# Nanobody variants against a Hexamita inflata EF hand protein

The target is an EF hand domain-containing protein from Hexamita inflata.

Target sequence: MKATFTAETLKKYALIYKAIDKTNRGYIDTDQLMEALASLNVKIDRTTVHGIVQLVDEDMNNRMDMGEFVHFLHICQNADPKDVKTVLFYAADYDYTQTVNKSKLQKILVKLGIKMSEEELQGVIESTADNEDGSLSYEMFIALMDELMQK

Starting nanobody sequence: QVQLQESGGGLVQPGGSLRLSCAASGFTFSRKAMSWVRQAPGEGREWVSAILASGKLTYYADSVKGRFTIARDNVKNTLYLLMDSLKSDDTAVYYCARGIPIRGRPSYLKIWGQGTQVTVSS

Here is the predicted structure of the unmutated complex.
């Protein structure tokens, strides 16, 4: 599946969020998220939703702000929810560059419970980064996840 | 065109020494970690040593620690393996590879040289 991303799509998602957060609290809960997904005709079970929410929920407070909601929908639009490694790529890419730099990689590895020393992480970047700025493309990120997620 | 070319292999007696070289081209050598990997006849590939881009951090398999020295010259784009106190068990084809094995697994290492034969025999 090819990833697509437009500013118009992100603006659409922001408008949906505002419609769901009717009392303008600045956050929505999981039940409101499920309502939004149903209105968008996104067929995804609650367990999978919860898993993706944990990847985007920076504060780990089970309250989703507009940015996290937009990020969540972006993941769902660009990845099959069952394709765990692709979900992880888009979850790591919280600023929508379609690359994963050292900082993004470290953050997603922490969420996966994968511990690396600074030296180990630097070696990983020097082995896998295929962009001149030291970031990983989608292909290199998937290859790295293949290695790290083997038992 | 990314290319790695090993040289310096040969026949040597036990206790002898060799220096392997790997000429790199087609990529920014000074930004990449590099490894030596060897394969003995009838065996799988065994990681030997790695060096990070700066040259300041080096790693060795237990079987070669204290006997082998990895080094790099980022001006000449060349990787080296200095092998001392060679044993018959060191007989293998030695490959230069771009990157290091992650968690000991080299499956994502895509860029390899053709290899250079090292034979340790009396």
């Amino acid at each position: 599946m090819k990833a697509t991303f437009t500013a118009e799509t992100l603006k659409k998602y922001a408008l949906i969020y505002k419609a769901i957060d009717k009392t303008n609290r600045g956050y929505i809960d999981t039940d409101q998220l499920m309502e939004a997904l149903a209105s968008l005709n996104v067929k995804i079970d609650r367990t999978t939703v919860h898993g993706i929410v944990q990847l985007v929920d920076e504060d780990m407070n089970n309250r989703m702000d507009m940015g996290e909601f937009v990020h969540f929908l972006h993941i769902c639009q660009n990845a099959d929810p069952k394709d765990v490694k692709t979900v992880l790529f888009y979850a790591a890419d919280y600023d929508y560059t379609q690359t994963v730099n050292k900082s993004k990689l470290q953050k997603i590895l922490v969420k996966l419970g994968i511990k690396m020393s600074e030296e180990e992480l630097q070696g990983v970047i020097e082995s896998t980064a295929d962009n001149e700025d030291g970031s990983l493309s989608y292909e290199m990120f998937i290859a790295l996840m293949d290695e790290l997620m083997q038992k | 065109q990314v290319q790695l070319q090993e040289s310096g292999g040969g026949l040597v007696q036990p206790g002898g020494s060799l220096r392997l070289s790997c000429a790199a081209s087609g990529f920014t050598f000074s930004r990449k970690a590099m490894s030596w990997v060897r394969q003995a006849p009838g065996e799988g590939r065994e990681w030997v040593s790695a060096i990070l881009a700066s040259g300041k951090l080096t790693y060795y398999a237990d079987s070669v620690k204290g006997r082998f020295t990895i080094a790099r010259d980022n001006v000449k784009n060349t990787l080296y393996l200095l092998m001392d106190s060679l044993k018959s068990d060191d007989t293998a084809v030695y490959y230069c590879a771009r990157g290091i094995p992650i968690r000991g697994r080299p499956s994502y290492l895509k860029i390899w040289g053709q290899g250079t034969q090292v034979t340790v025999s009396s």

However plausible they look, the structures and binding effects here are all computed predictions, and none has been measured.

## The CDR loops along the target's E119–T128 stretch

Predicted binding after R31K/R103S (numbering is sequential along each chain): greatly reduced. In the starting design, which is the initial template, binder R31 in CDR1 hydrogen bonds to the backbone of target E132. Binder R103 in CDR3 bonds to the backbone of target K115 and forms a salt bridge with target E120. The candidate has no reliably modelled pose. Serine lacks arginine's reach and charge, but either change could be responsible.

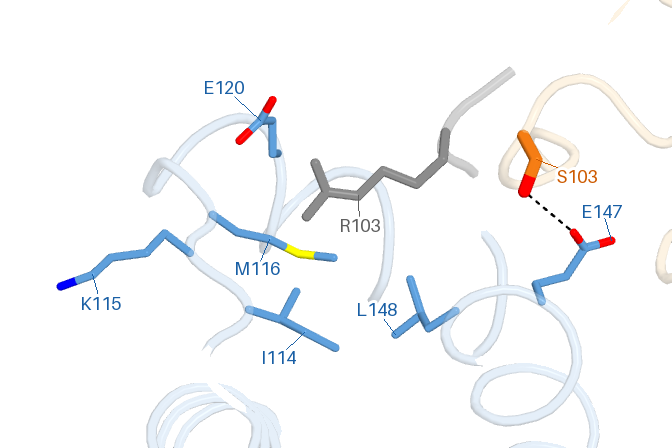
R103S near target K115, M116 and E120, with the old side chain gray, the new one orange and target residues blue. Throughout, dashed lines are the polar contacts of just the one model drawn; a bond that most other predictions lack is treated as absent in the text.

On this prediction, L52I would make binding much weaker. Binder L52 in CDR2 only grazes target E119, G123 and E126, yet with isoleucine the nanobody cannot be placed with confidence. Such light contacts do not explain the loss, though branching closer to the backbone may fit the loop poorly.

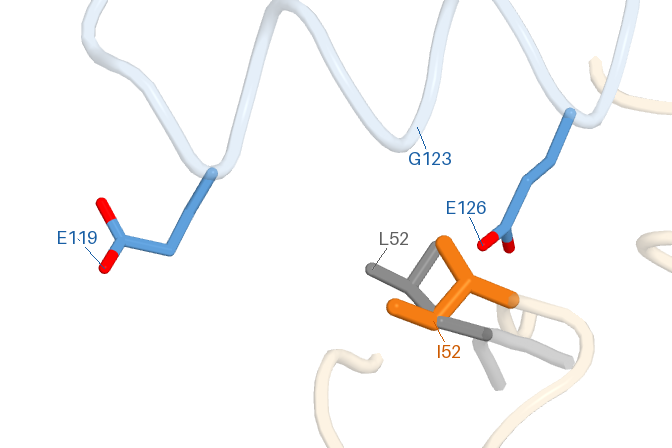
L52I beside target E119, G123 and E126.

The candidate A53S/G99V is a large predicted regression from the template. Binder A53 in CDR2 rests against target E126 and hydrogen bonds to it through its own backbone, while binder G99 in CDR3 just reaches target S127. No dependable pose emerges for the candidate. Both changes add bulk where room may be scarce, but their effects cannot be separated.

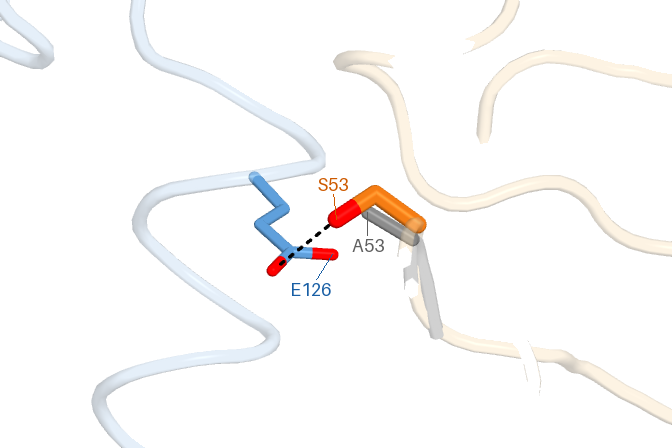
A53S next to target E126.

Predicted binding after I100L: about unchanged, so the template keeps isoleucine. Either residue at this CDR3 position lies against target G123 and makes a backbone hydrogen bond to target S127. Glycine leaves an open patch on a helix, which both aliphatic shapes seem able to cover.

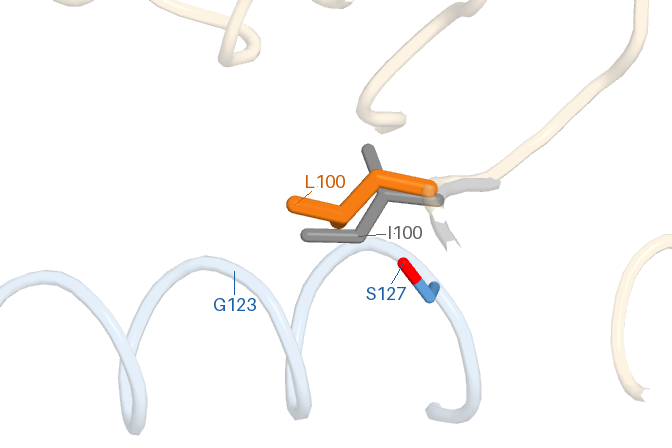
I100L with target G123 and S127.

As modelled, R31I/L57V would make binding stronger, and this candidate becomes the template. Binder I31 lies against target E132 in place of the arginine's hydrogen bond. In CDR2, V57 only brushes target E119, where leucine packed more fully. Elsewhere, binder A33 gains contact with target E126, and binder R103 loses its bond to target K115. The gain could reflect a small resettling of the loops, and neither change can be credited alone.

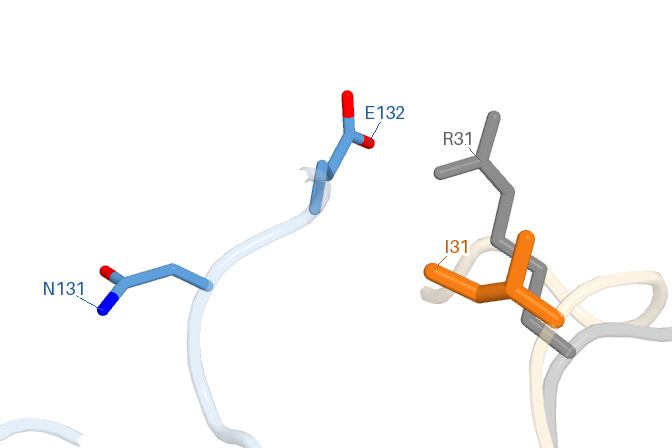
R31I beside target N131 and E132.

## Around target E126 and E147

The candidate K32N/Y108K is predicted to fall far behind the template. There, binder K32 in CDR1 leans on target E126 and hydrogen bonds to the backbone of target A129, while binder Y108 in CDR3 covers target L144 and E147. The candidate's placement is uncertain. Asparagine may be too short to reach that backbone, and lysine may be a poor substitute for a ring against leucine.

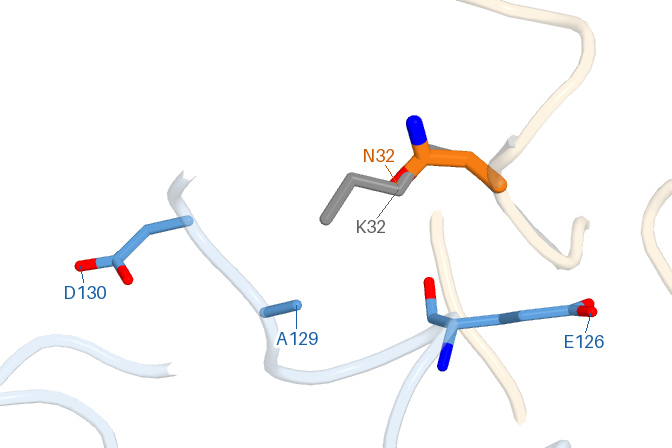
K32N laid onto the earlier design's pose, near target E126, A129 and D130.

Expected binding after L52D: sharply reduced. In this template, binder L52 sits against target Q122 and E126, and the aspartate version finds no convincing pose. A carboxylate here would face an acidic stretch of helix, so repulsion may add to the loss of leucine's shape. Charge cannot be the whole story at this position, since neutral isoleucine also fares badly.

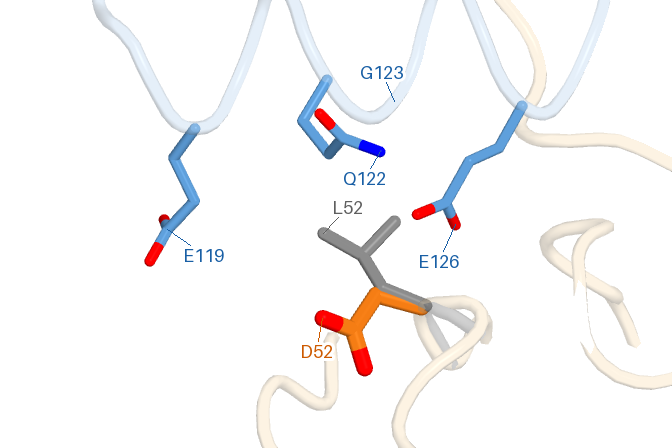
L52D laid onto the earlier design's pose, facing target E119, Q122, G123 and E126.

On this prediction, L52E/R105K would make binding far weaker. The template has binder L52 against target Q122 and E126, and binder R105 in CDR3 in a salt bridge with target E147. The candidate's model is too uncertain to show what replaces these contacts. Given L52D, glutamate is the natural suspect, although this pair does not isolate it.

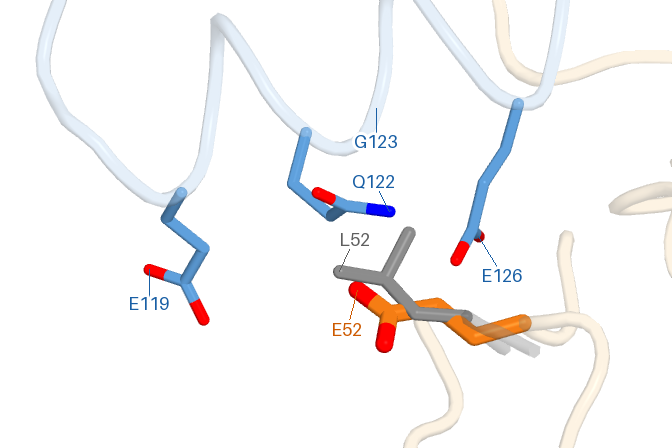
L52E facing target E119, Q122, G123 and E126.

The candidate I102L shows no real predicted change from the template and is not carried forward. Binder I102 in CDR3 touches target V124 and E147, whereas leucine touches target E147 and L148. Trading one hydrophobic neighbour for another appears to be an even exchange.

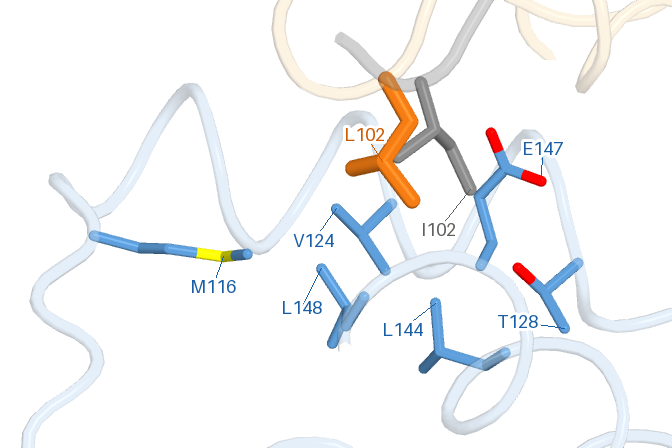
I102L among target V124, L144, E147 and L148.

Computed binding after A33T/Y108Q: greatly reduced. Binder A33 in CDR1 nestles against target E126, with a hydrogen bond between their backbones, and binder Y108 lies over target L144 and E147. The candidate yields no trustworthy complex. Threonine could crowd the close backbone approach, and glutamine gives up the aromatic surface, so either or both may matter.

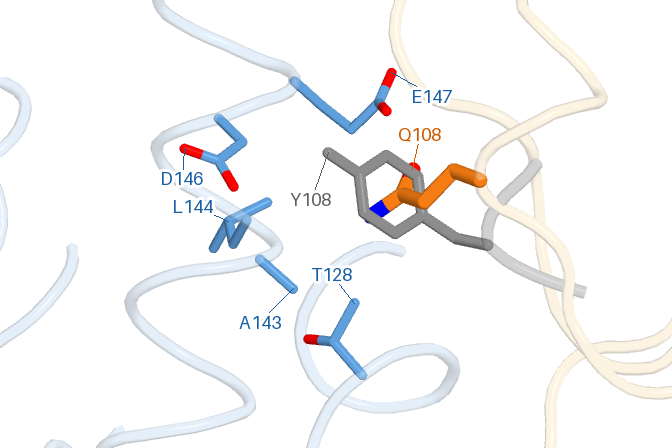
Y108Q near target T128, A143, L144 and E147.

## The target's loops and its M140–E147 surface

As modelled, I31N would make binding stronger, and it joins L57V in the template. Binder I31 packs against target E132, while asparagine only skims target E126 and E132. Farther off, binder R103 gains a hydrogen bond to the backbone of target K115, plus packing and a salt bridge with target E120. Binder A33 loses its contacts with target E126. A polar residue may suit this acidic edge better, but the local contacts alone do not explain the gain.

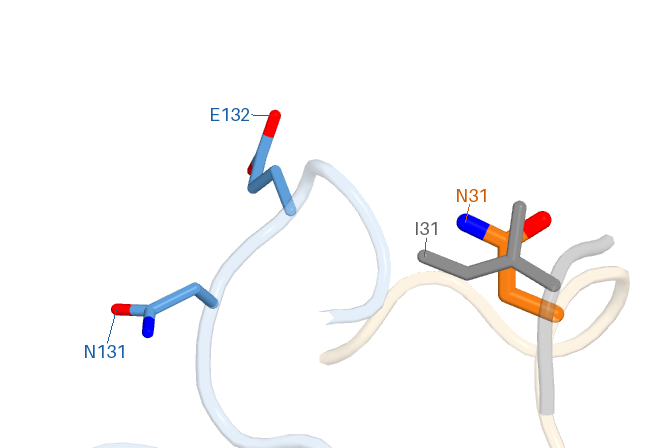
I31N beside target N131 and E132.

The candidate V57T/R103G is a large predicted step down from the template. There, binder V57 rests on target E119. Binder R103 lies along target M116 and E120, pairs with the charge of E120 and bonds to the backbone of target K115. No pose is reliable after the changes. Glycine can supply none of those side-chain interactions and may loosen CDR3. This echoes the R103S candidate, although each carries a second change.

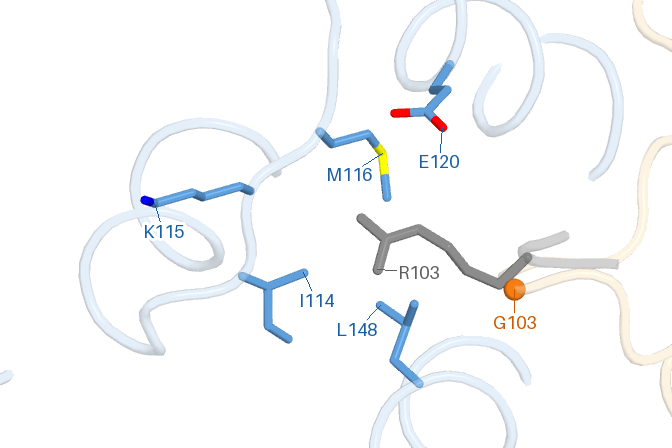
R103G near target K115, M116 and E120.

Predicted binding after N31R/Y108F: improved, and both changes enter the template. Binder R31 recovers the hydrogen bond to the backbone of target E132, a residue that asparagine hardly reaches. Binder F108 covers target T128, M140, A143, L144 and E147, as tyrosine does in the preceding template, but without tyrosine's hydrogen bond to the backbone of target L144. Binder Y59 in CDR2 also gains a hydrogen bond to target E119. This largely nonpolar patch may suit a plain ring, though the benefit could equally come from arginine.

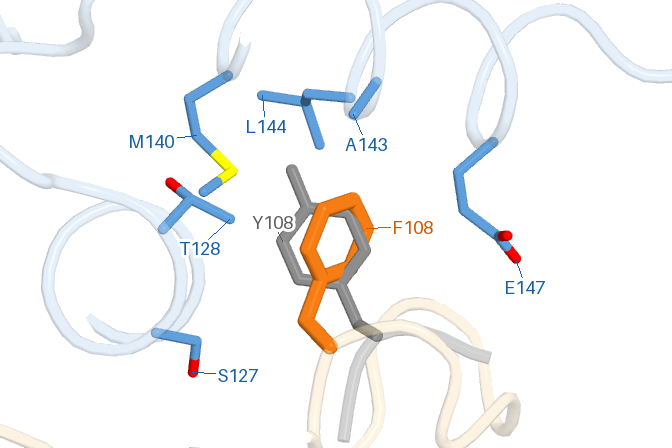
Y108F against target T128, M140, A143, L144 and E147.

## CDR3 at target E147 and CDR2 at target E119

On this prediction, K32R/S107A would make binding essentially no different, and the template stays. Arginine at binder position 32 keeps lysine's hydrogen bond to the backbone of target A129, as another long, positive donor might. In CDR3, binder S107 hydrogen bonds to target E147, whereas alanine simply rests against it. That bond looks dispensable, at least in this pairing.

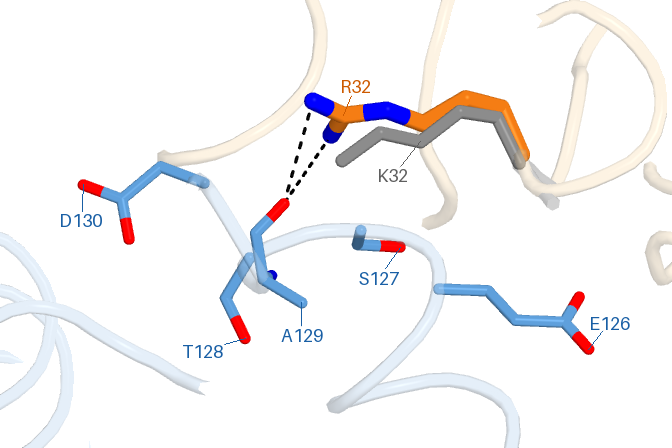
K32R near target E126, A129 and D130.

The candidate R105K is predicted to be level with the template, which retains arginine. Either binder residue packs against target E147, forms a salt bridge with it and hydrogen bonds to target Q150. A long, positive side chain seems sufficient here, which adds to the suspicion on glutamate in L52E/R105K.

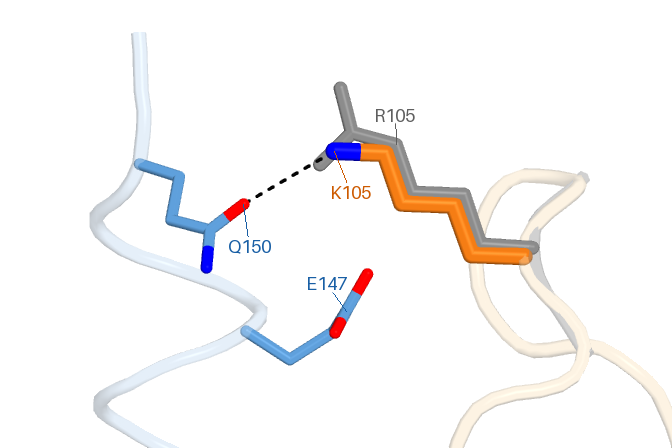
R105K with target E147 and Q150.

Expected binding after Y59I/S107D: greatly reduced. Binder Y59 packs against and hydrogen bonds to target E119, but isoleucine makes no lasting contact. Binder D107 replaces a hydrogen bond to target E147 with a negative charge close to that glutamate. Binder R103 also gives up target K115 and E120 for the backbone of target L148, while binder R31 gains a salt bridge with target E132. Both repulsion and the lost tyrosine contacts are plausible causes.

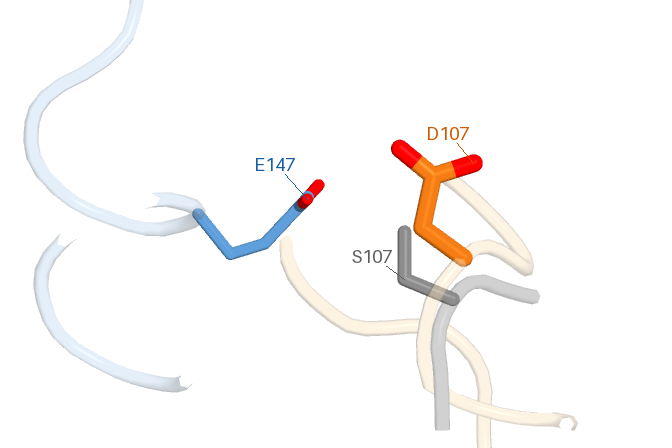
S107D next to target E147.

As modelled, L52F/R105K would make binding much weaker. Binder F52 presses against target E119, Q122, G123 and E126, which leucine only grazes. Meanwhile, binder A53 loses its packing against target E126, and binder K105 hardly reaches target E147 and Q150, losing arginine's salt bridge and hydrogen bond. Since R105K alone is neutral on this template, phenylalanine is the likely cause. Its bulk may shift the nanobody, gaining local contact at the expense of interactions elsewhere.

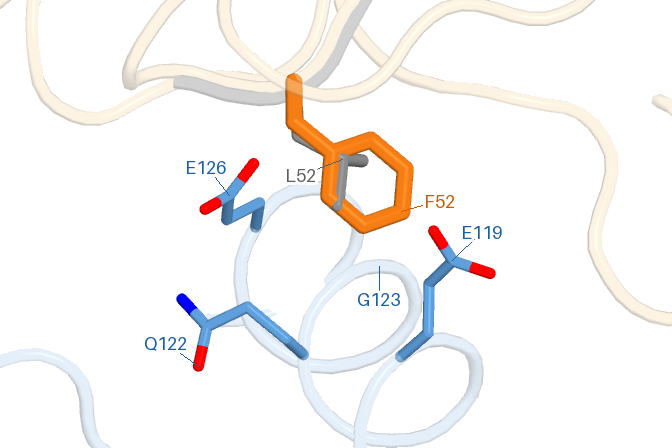
L52F facing target E119, Q122, G123 and E126.

The candidate F108V is a predicted regression from the template. Binder F108 spans target T128, M140, A143, L144 and E147, while valine only brushes T128 and E147. Binder R105 also loses its salt bridge with target E147 and settles against target Q150. Valine is hydrophobic but appears too small to cover this patch.

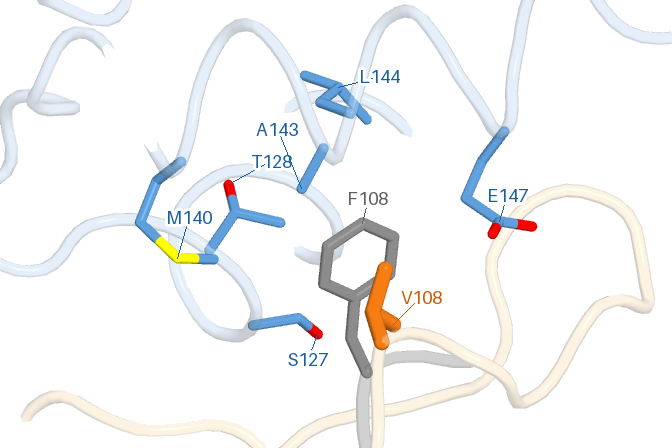
F108V near target T128, M140, A143, L144 and E147.

## The whole interface

The best design overall is the template produced by N31R/Y108F. With position 31 back at arginine, it differs from the start only by L57V/Y108F, and it is predicted to bind far better, with a confidently modelled interface.

Final nanobody sequence: QVQLQESGGGLVQPGGSLRLSCAASGFTFSRKAMSWVRQAPGEGREWVSAILASGKVTYYADSVKGRFTIARDNVKNTLYLLMDSLKSDDTAVYYCARGIPIRGRPSFLKIWGQGTQVTVSS

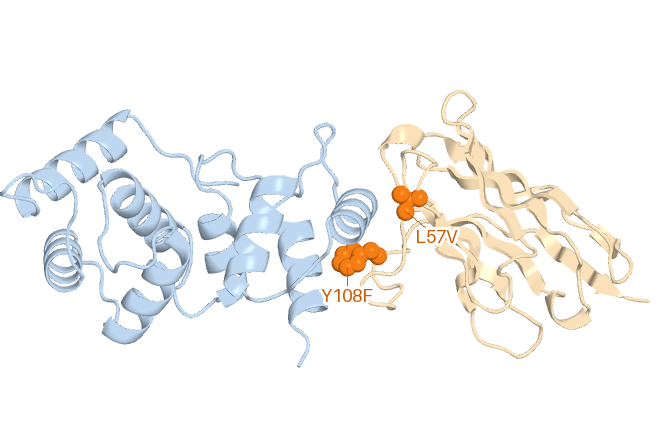
The whole final complex, with the target pale blue, the binder pale orange and the side chains that differ from the start as orange spheres.

The predictions favor a CDR3 that combines nonpolar cover with positive charge. That means an aromatic ring at binder position 108 over the target's M140–L144 patch, and isoleucine or leucine at binder positions 100 and 102, near target G123 and V124. They also favor keeping binder R103 for target E120 and the K115 backbone, and arginine or lysine at binder position 105 for target E147. Binder position 107 appears to suit a small, uncharged residue.

In the binder's CDR2, they favor leucine at 52, where every alternative tried fares far worse, along with A53 against target E126, and V57 and Y59 against target E119. In CDR1, a long, positive residue at 32 reaches the target's loop backbone. Position 31 is more permissive, with asparagine preferred to isoleucine and arginine present in the best design.

The predictions argue against acidic residues at binder positions 52 and 107, a bulky or β-branched residue at 52, a shortened side chain at 103 and loss of the ring at 108. The evidence is clearest at 52 and 108, where single changes show the cost, while the warnings at 103 and 107 rest on paired changes.